The target is a late competence development ComFB family protein from Acidithiobacillus sp. The binder is an antibody Fv, a paired heavy-chain and light-chain variable domain.

Target sequence: MGRPINLFESLVEDVLRQFTDDEEEFCDAMAMALNGIQPHYYCRPETISMMNAAEAEMEDCRFQAEESAKKALTYVRHYPKPQKL

Starting binder sequence: VH: DVQLQESGPSLVKPSQTLSLTCSVTGDSVTSDAWSWIRKFPGNRLEYMGYVYPSGFYFYNPSLKSRISITRDTSKNQYYLDLNSVTTEDTATYYCANEKNGYWGQGTLVTVSA VL: DIVLTQSPATLSVTPGNSVSLSCRASQSVDDWLHWYQQKSHESPRLLIKFASTLQSGIPSRFSGSGSGTDFTLSINSVETEDFGMYFCQQTLSSNTTFGGGTKLEIK

Predicted starting complex, target first:
């Protein structure tokens, strides 16, 4: 039996994987992007299928994921972590 | 190496559905985002939409209720369906892998009575 | 929609000379601006990603600069193989857009 899944985890990951192969950059941007979005949890895979059929609601989720992911990646690329600590 | 190849009809009548296939080699249709782009006469490029690895999609608002992009993992292909075409949909259609900037060779589709 | 305006529409150049192609965005796209080349009867080829990152396999005579709204693709010492169409693309917004293109032709 699965745990609740935040819809935005897969969406944000999909976006970030299009624009970075750097795992540290990905991880930092992933965390920042998810912290900037109100989570949307669900427990059942078929709920996603029904949400895809409800185009307007899914369109909003897709836009939020893309905007948050790209903003986070832009920030992380301009303010990389210190190389030492 | 990732390679993409468009296939489908070169002539479609107005009001019909334009259906194209992109065959992908060198990568999985579920491991990257895959898109459709078209080039009109006069060299104007239009981004049509894409599908993510997770199965979620984005469609250009100008095409919204007419476009569908789907995948078949067993054939490693993805598809474009564009409904209710008009002569203004005459263009060269490209499939593309956004991450690496790879495009197919393009296929000219003419919409004509 | 973010409109990308490329100028000039056509640029005639003698091989060996250097050129610069302009792309201006209607609003800031930060560095989410990419450059493609398309020669006759070929598919587009990615040259520059994120305004200034040269793609693997692209000759070093190509370079990109700019951020925000004003972007430039530079070709140092144009070769005969460089003639064709050049497009800029922004991917900051979900509704990704292309510029109208610049045709680079032999003078």

Residues are numbered sequentially along each chain shown, not by an antibody scheme. All structures and all effects on binding described here were computed; none was measured in an experiment.

The site posed a mixed chemical problem. It was built almost wholly from helices, whose exposed faces set greasy side chains (Leu7, Leu11, Phe19, Ile48, Met51, Met58, Leu73) among charged ones (Asp14, Asp21, Glu66, Arg62, Lys70, Arg77). A binder had to cover the first group without leaving the second unanswered. In each variant below, two replacements were made together on the reference, the best design up to that point.

## Heavy-chain Lys99 and light-chain Ser94

This variant put phenylalanine in place of heavy-chain Lys99 and tyrosine in place of light-chain Ser94. Lys99 had packed on target Gln18 and formed a salt bridge with Asp21; Ser94 had packed on Phe63 and hydrogen-bonded to Glu66.

Introducing the pair was predicted to lower binding to the target by a wide margin, so the reference stayed as it was. Phe99 turned to target Phe19, while Tyr94 packed on Phe63 and Glu66 without the hydrogen bond. Heavy-chain Pro53 and Ser54 also lost contacts with Asp14. A likely reason is that Asp21 lost its positively charged partner.

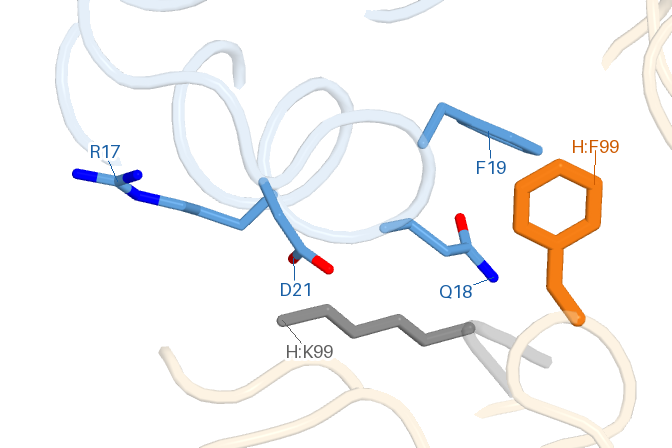
Phenylalanine in place of heavy-chain Lys99, near target Arg17, Gln18, Phe19 and Asp21; the old side chain is gray, the new one orange and the target's residues blue. Only one of the repeated predictions is pictured each time, with dashes for its possible hydrogen bonds; the text follows the consensus of the predictions, so the two can differ.

## Heavy-chain Tyr50 and Pro53

Here phenylalanine took the place of heavy-chain Tyr50, and aspartate that of heavy-chain Pro53. The Tyr50 side chain had hydrogen-bonded to target Glu66, and Pro53 had packed on Asp14.

Phe50 with Asp53, binder against the target: a large predicted regression from the reference, which was retained. The model gave no trustworthy placement for the variant, so its new contacts cannot be read. One plausible factor is charge, since Asp53 would bring a second negative group towards Asp14.

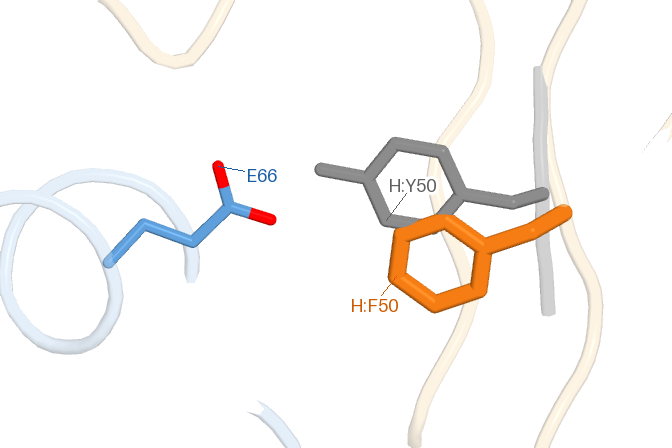
Phenylalanine in place of heavy-chain Tyr50, laid onto the earlier design's pose, with target Glu66.

## Heavy-chain Ser54 and light-chain Asp31

Alanine was placed at heavy-chain Ser54 and phenylalanine at light-chain Asp31. Ser54 had hydrogen-bonded to target Asp14 through both backbone and side chain; Asp31 had formed a salt bridge with Arg77.

The Ala54 and Phe31 variant was a keeper, predicted to bind the target better, and it became the reference. Ala54 kept the backbone hydrogen bond to Asp14. Phe31 packed on Thr74, Arg77 and His78, and neighbouring light-chain Asp30 gained packing and a hydrogen bond at His78. The broad aromatic surface of Phe31 probably helped, though the two replacements were not separated.

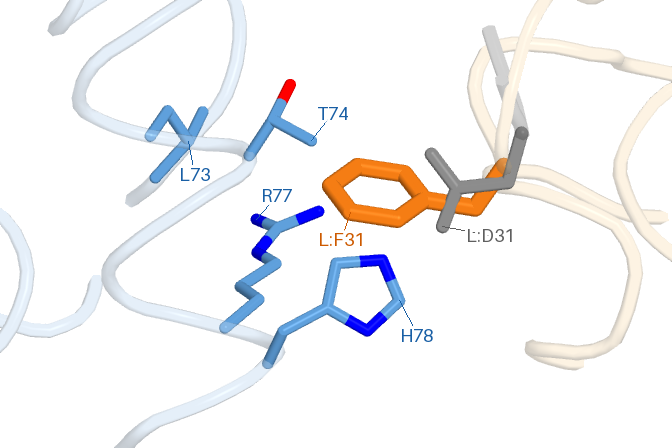
Phenylalanine in place of light-chain Asp31, with target Leu73, Thr74, Arg77 and His78.

## Heavy-chain Tyr57 and light-chain Phe31

Histidine replaced heavy-chain Tyr57, and tyrosine replaced light-chain Phe31. Tyr57 had made a backbone hydrogen bond to target Arg62; Phe31 had packed on Thr74, Arg77 and His78.

Introducing both was predicted to lower binding to the target severely, and neither was carried forward. His57 kept the backbone hydrogen bond and packed on Arg62, and heavy-chain Tyr52 gained packing on Gln18. Tyr31, however, now packed only on His78. That narrower contact may have contributed, but the share of each replacement is unknown.

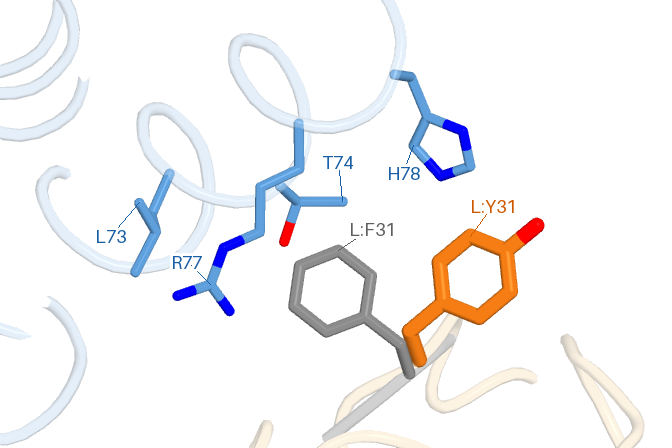
Tyrosine in place of light-chain Phe31, with target Leu73, Thr74, Arg77 and His78.

## Heavy-chain Tyr52 and Ala54

Leucine replaced both heavy-chain Tyr52 and heavy-chain Ala54. Tyr52 had packed on target Asp14, Val15 and Glu66 and hydrogen-bonded to Glu66; Ala54 had offered only its backbone hydrogen bond to Asp14.

Leu52 with Leu54, binder against the target: a predicted improvement on the reference, and both were carried forward. Leu52 made only slight contact with Leu11, Asp14, Val15 and Arg62. Leu54 packed on Ser10 and Ile48 while keeping the backbone hydrogen bond. Heavy-chain Tyr50 now packed on and hydrogen-bonded to Arg62, and Phe56 reached Met51, although Phe58 lost Phe63 and Lys99 lost its contacts with Arg17. The likeliest gain was the greasy match between Leu54 and Ile48.

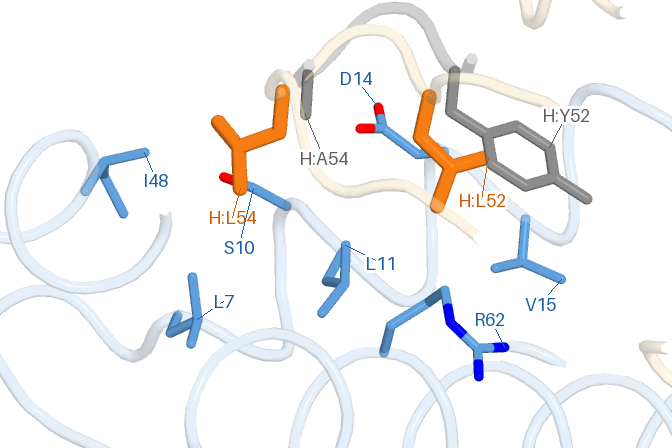
Leucine in place of heavy-chain Tyr52 and Ala54, with target Leu7, Ser10, Leu11, Asp14, Val15, Ile48 and Arg62.

## Heavy-chain Gly55 and light-chain Phe31

Serine replaced heavy-chain Gly55, which had only brushed target Asn52, and asparagine replaced light-chain Phe31, which had packed on Thr74, Arg77 and His78.

The Ser55 and Asn31 variant was dropped; it was predicted to bind the target far worse. Its modelled position was too uncertain to yield contacts. Asparagine is small and polar, so it probably could not supply the packing of the phenylalanine ring.

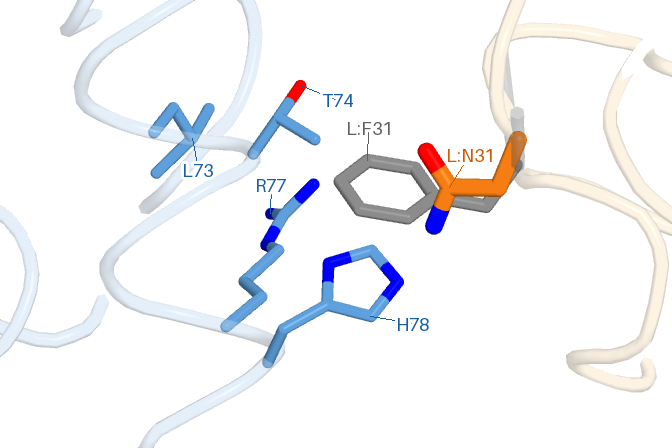
Asparagine in place of light-chain Phe31, with target Leu73, Thr74, Arg77 and His78.

## Light-chain Phe31 and Leu92

Leucine took the place of light-chain Phe31, and asparagine that of light-chain Leu92. Phe31 had packed on target Thr74, Arg77 and His78; Leu92 had made a backbone hydrogen bond to Lys70.

Introducing these two was predicted to lower binding to the target sharply, and the reference stood. No reliable arrangement emerged from which to read contacts. Leu31 stayed greasy but lacked an aromatic ring, which may have mattered; the change at Leu92 clouds the inference.

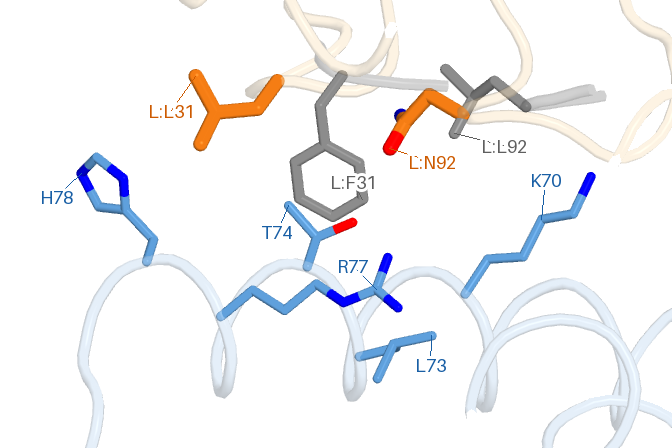
Leucine in place of light-chain Phe31 and asparagine in place of light-chain Leu92, with target Lys70, Leu73, Thr74, Arg77 and His78.

## Heavy-chain Pro53 and Tyr57

Asparagine replaced heavy-chain Pro53, which had packed on target Asp14. Histidine replaced heavy-chain Tyr57, which had packed on Met58 and made a backbone hydrogen bond to Arg62.

Asn53 with His57, binder against the target: a plain predicted regression from the reference, which was left unchanged. Asn53 made only faint contact with Asp14. His57 gained side-chain hydrogen bonds to Glu55 and Arg62, packed on Arg62 and kept its backbone bond, but left Met58. Ala33 and Lys99 gained hydrogen bonds to Gln18 and Arg17, whereas Tyr50 lost Arg62 and Leu54 lost its backbone bond to Asp14. The new polar contacts probably did not repay those losses.

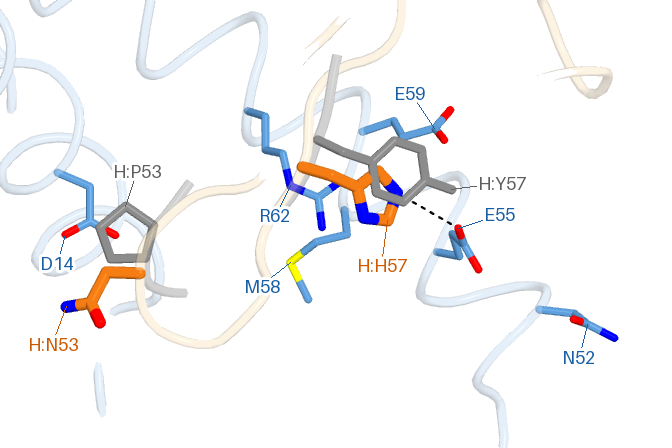
Histidine in place of heavy-chain Tyr57 and asparagine in place of heavy-chain Pro53, with target Asp14, Asn52, Glu55, Met58, Glu59 and Arg62.

## Heavy-chain Phe56 and light-chain Asp30

Tryptophan replaced heavy-chain Phe56, and asparagine replaced light-chain Asp30. Phe56 had packed on target Leu7, Leu11, Met51, Asn52, Met58, Cys61 and Arg62; Asp30 had packed on Thr74 and His78 and hydrogen-bonded to His78.

The Trp56 and Asn30 variant was another drop, predicted to bind the target far worse. Trp56 still packed widely, adding Asp14, Ile48 and a hydrogen bond to Ser10 but losing Asn52 and Cys61. Asn30 lost only its packing on His78. Around them, Tyr50 stopped packing on Arg62, Leu54 left Ile48 and Tyr57 left Met58. The larger tryptophan may have crowded its neighbours.

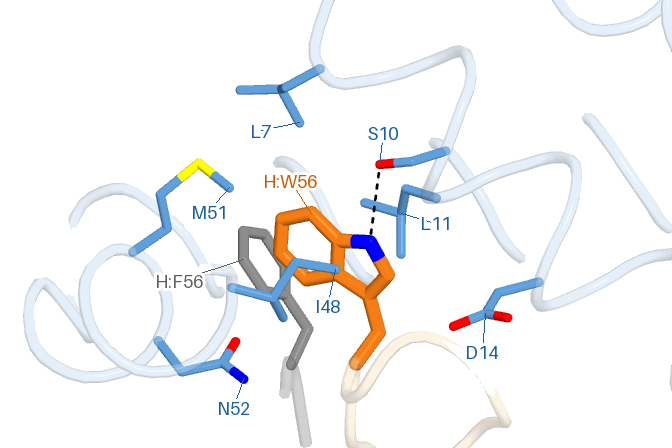
Tryptophan in place of heavy-chain Phe56, with target Leu7, Ser10, Leu11, Asp14, Ile48, Met51 and Asn52.

## Heavy-chain Lys99 and light-chain Leu92

Glycine replaced heavy-chain Lys99, which had packed on target Gln18 and formed a salt bridge with Asp21. Tyrosine replaced light-chain Leu92, which had made a backbone hydrogen bond to Lys70.

Introducing this pair was predicted to lower binding to the target greatly, so it was set aside. The variant could not be placed with confidence. Glycine has no side chain with which to answer Asp21, a probable part of the cost.

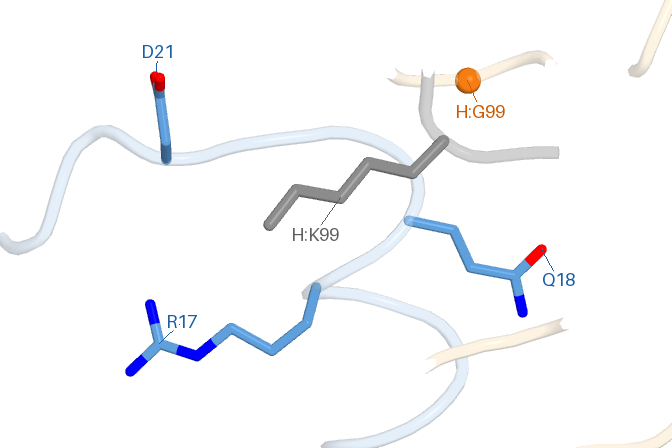
Glycine in place of heavy-chain Lys99, with target Arg17, Gln18 and Asp21.

## Light-chain Phe31 and Thr91

Tyrosine replaced light-chain Phe31, this time alongside serine in place of light-chain Thr91. Phe31 had packed on target Thr74, Arg77 and His78; Thr91 had made a backbone hydrogen bond to Lys70.

Tyr31 with Ser91, binder against the target: a large predicted regression from the reference, which held its place. Yet Tyr31 kept all the packing and added hydrogen bonds to the backbone of Leu73 and Thr74, and Ser91 kept its backbone bond. Elsewhere, Gly55, Phe56 and Lys64 gained contacts with Asn52, Ile48 and Glu59, while Tyr50 lost Arg62. The contacts do not account for so large a drop.

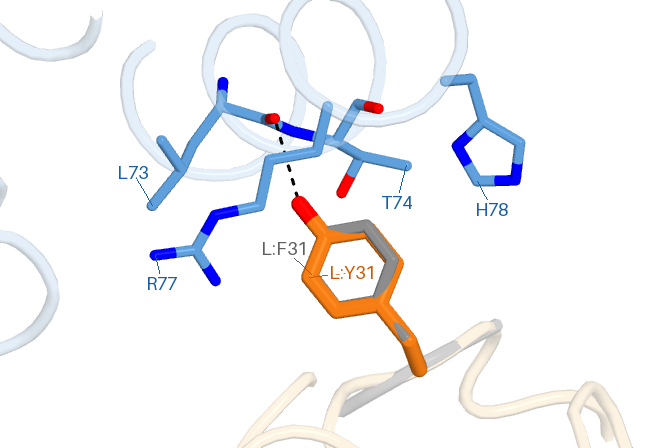
Tyrosine in place of light-chain Phe31, with target Leu73, Thr74, Arg77 and His78.

## Heavy-chain Tyr57 and light-chain Phe50

Proline replaced heavy-chain Tyr57, and aspartate replaced light-chain Phe50. Tyr57 had packed on target Met58 and made a backbone hydrogen bond to Arg62; Phe50 had packed on Phe19 and Arg77.

The Pro57 and Asp50 variant was not kept, being predicted to bind the target far worse. No dependable contacts could be assigned. A small, charged aspartate was probably a poor substitute for an aromatic ring beside Phe19.

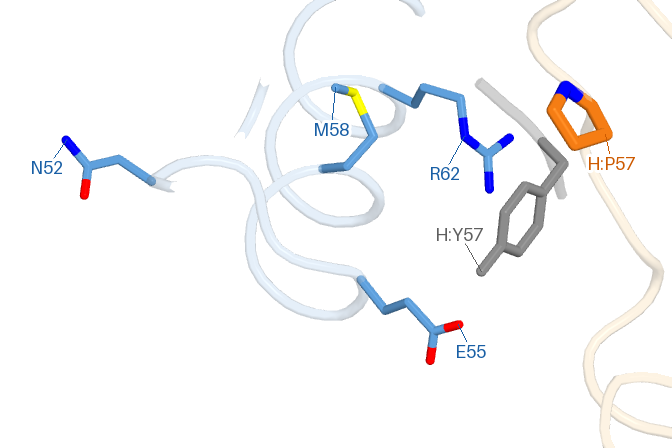
Proline in place of heavy-chain Tyr57, with target Asn52, Glu55, Met58 and Arg62.

## Heavy-chain Leu54 and light-chain Thr91

Tyrosine replaced heavy-chain Leu54, and isoleucine replaced light-chain Thr91. Leu54 had packed on target Ser10 and Ile48 and made a backbone hydrogen bond to Asp14; Thr91 had made one to Lys70.

Introducing the two was predicted to lower binding to the target, plainly but not drastically, and the reference was kept. Both backbone bonds survived, and Ile91 added packing on Phe19. Tyr54 packed on Ser10 and Asp14 but no longer on Ile48. Leu52, Gly55 and Phe56 picked up contacts, while Tyr50 lost Arg62 and Phe56 lost Met51. The larger, more polar tyrosine probably suited the Ile48 patch less well.

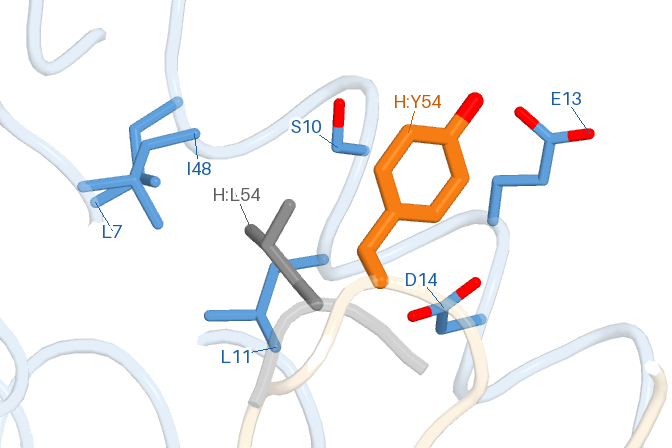
Tyrosine in place of heavy-chain Leu54, with target Leu7, Ser10, Leu11, Glu13, Asp14 and Ile48.

## Heavy-chain Leu54 and light-chain Phe31

Serine replaced heavy-chain Leu54, which had packed on target Ser10 and Ile48 and held Asp14 by a backbone hydrogen bond. Lysine replaced light-chain Phe31, which had packed on Thr74, Arg77 and His78.

Ser54 with Lys31, binder against the target: a large predicted regression from the reference, and neither replacement was adopted. Ser54 hydrogen-bonded to Asp14 through backbone and side chain but lost its greasy packing; Lys31 found no steady partner. Leu52 and Lys64 gained contacts with Asp14 and Glu59, while Tyr50 and Phe56 lost some of theirs. Lysine's positive charge was probably unwelcome near Arg77.

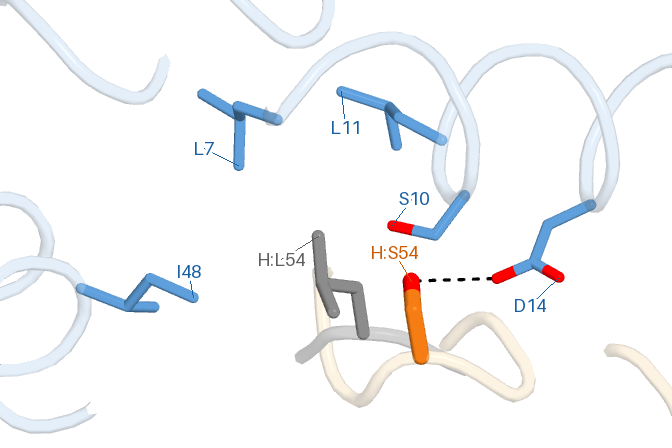
Serine in place of heavy-chain Leu54, with target Leu7, Ser10, Leu11, Asp14 and Ile48.

## Light-chain Phe31 and Ser94

Tryptophan replaced light-chain Phe31, and lysine replaced light-chain Ser94. Phe31 had packed on target Thr74, Arg77 and His78; Ser94 had hydrogen-bonded to Arg62 and Glu66.

The Trp31 and Lys94 variant was a drop, predicted to bind the target far worse. Its placement was too doubtful to interpret in detail. Tryptophan is aromatic too, so its extra bulk may have been the difficulty, but Lys94 could equally have been responsible.

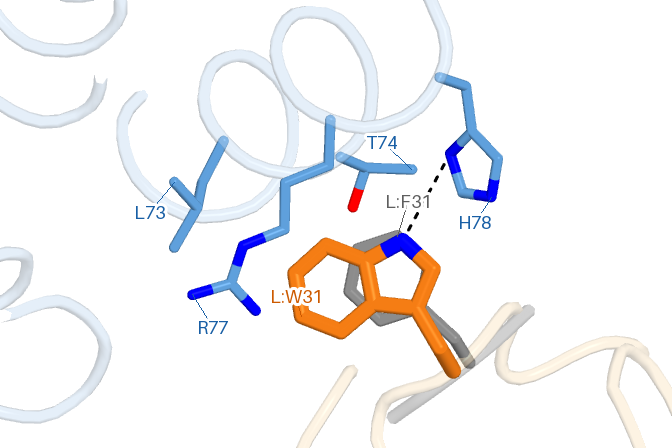
Tryptophan in place of light-chain Phe31, with target Leu73, Thr74, Arg77 and His78.

## Light-chain Phe31 and Ser93

Arginine replaced light-chain Phe31, which had packed on target Thr74, Arg77 and His78. Glycine replaced light-chain Ser93, which had made only slight contact with Lys70.

Introducing them was predicted to lower binding to the target by a large amount, and the reference was unchanged. Again no contacts could be read with confidence. Repulsion between Arg31 and target Arg77 is a reasonable suspicion.

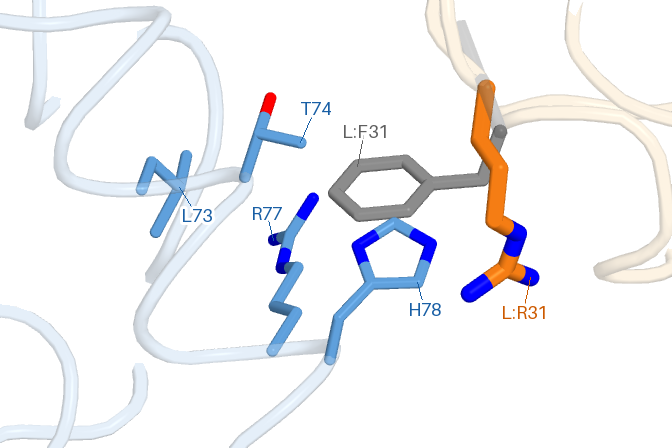
Arginine in place of light-chain Phe31, with target Leu73, Thr74, Arg77 and His78.

## Heavy-chain Tyr57 and light-chain Ser94

Methionine replaced heavy-chain Tyr57, and glycine replaced light-chain Ser94. Tyr57 had packed on target Met58 and made a backbone hydrogen bond to Arg62; Ser94 had hydrogen-bonded to Arg62 and Glu66.

Met57 with Gly94, binder against the target: a large predicted regression from the reference, and both were discarded. Met57 kept the backbone bond but not the packing on Met58, and Gly94 only grazed Phe63 and Glu66. Ala33, Leu52 and Leu54 gained contacts with Gln18 or Asp14, but Tyr50 lost Arg62 and Leu54 lost Ile48. Glycine, lacking a side chain, could not replace serine's hydrogen bonds, which probably contributed.

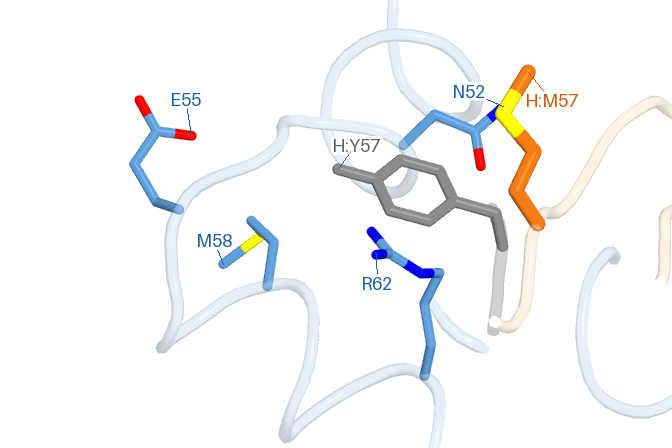
Methionine in place of heavy-chain Tyr57, with target Asn52, Glu55, Met58 and Arg62.

## What this target wants from a binder

The best design overall was the reference set by the Leu52 and Leu54 variant. It differed from the start by leucine at heavy-chain positions 52 and 54 and phenylalanine at light-chain position 31, and was predicted to bind far better than the start.

Final binder sequence: VH: DVQLQESGPSLVKPSQTLSLTCSVTGDSVTSDAWSWIRKFPGNRLEYMGYVLPLGFYFYNPSLKSRISITRDTSKNQYYLDLNSVTTEDTATYYCANEKNGYWGQGTLVTVSA VL: DIVLTQSPATLSVTPGNSVSLSCRASQSVDFWLHWYQQKSHESPRLLIKFASTLQSGIPSRFSGSGSGTDFTLSINSVETEDFGMYFCQQTLSSNTTFGGGTKLEIK

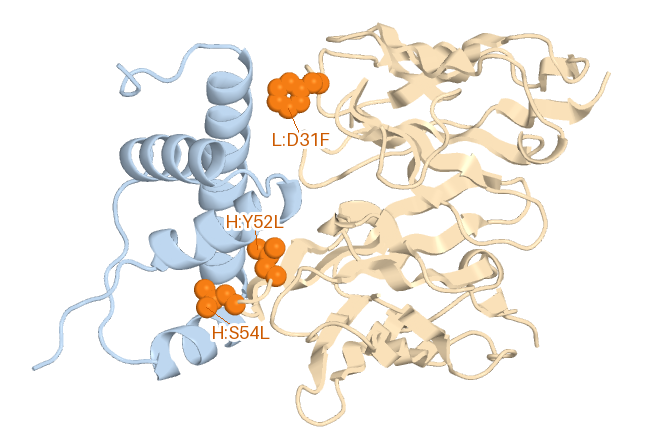
The whole final complex, with the target pale blue, the binder pale orange and the side chains that differ from the start shown as orange spheres.

The predictions favored greasy side chains over the helical face, with polar groups kept where they met a partner. At heavy-chain position 54, leucine served best, packing on target Ser10 and Ile48; serine, alanine and tyrosine all belonged to lower-ranked designs. Phe56 covered the surrounding patch from Leu7 to Met58, and tryptophan did not improve on it. Leu52 touched little, so its own value remains unproven.

At light-chain position 31, phenylalanine was favored beside Thr74, Arg77 and His78. Aspartate, tyrosine, asparagine, leucine, lysine, tryptophan and arginine all appeared in poorer designs, which suggests a narrow preference for an uncharged aromatic ring of that size. Light-chain Phe50, resting on Phe19 and Arg77, also seemed worth keeping.

The polar anchors deserved equal care. The predictions favored lysine at heavy-chain position 99 to answer Asp21, tyrosine at positions 50 and 57 around Arg62, Glu66 and Met58, and serine at light-chain position 94 to reach Arg62 and Glu66. Proline at heavy-chain position 53 was also best left alone, and an added acid near Asp14 or an added base near Arg77 looked unwise. Because replacements always came in pairs, these are leanings for each position, not isolated proofs.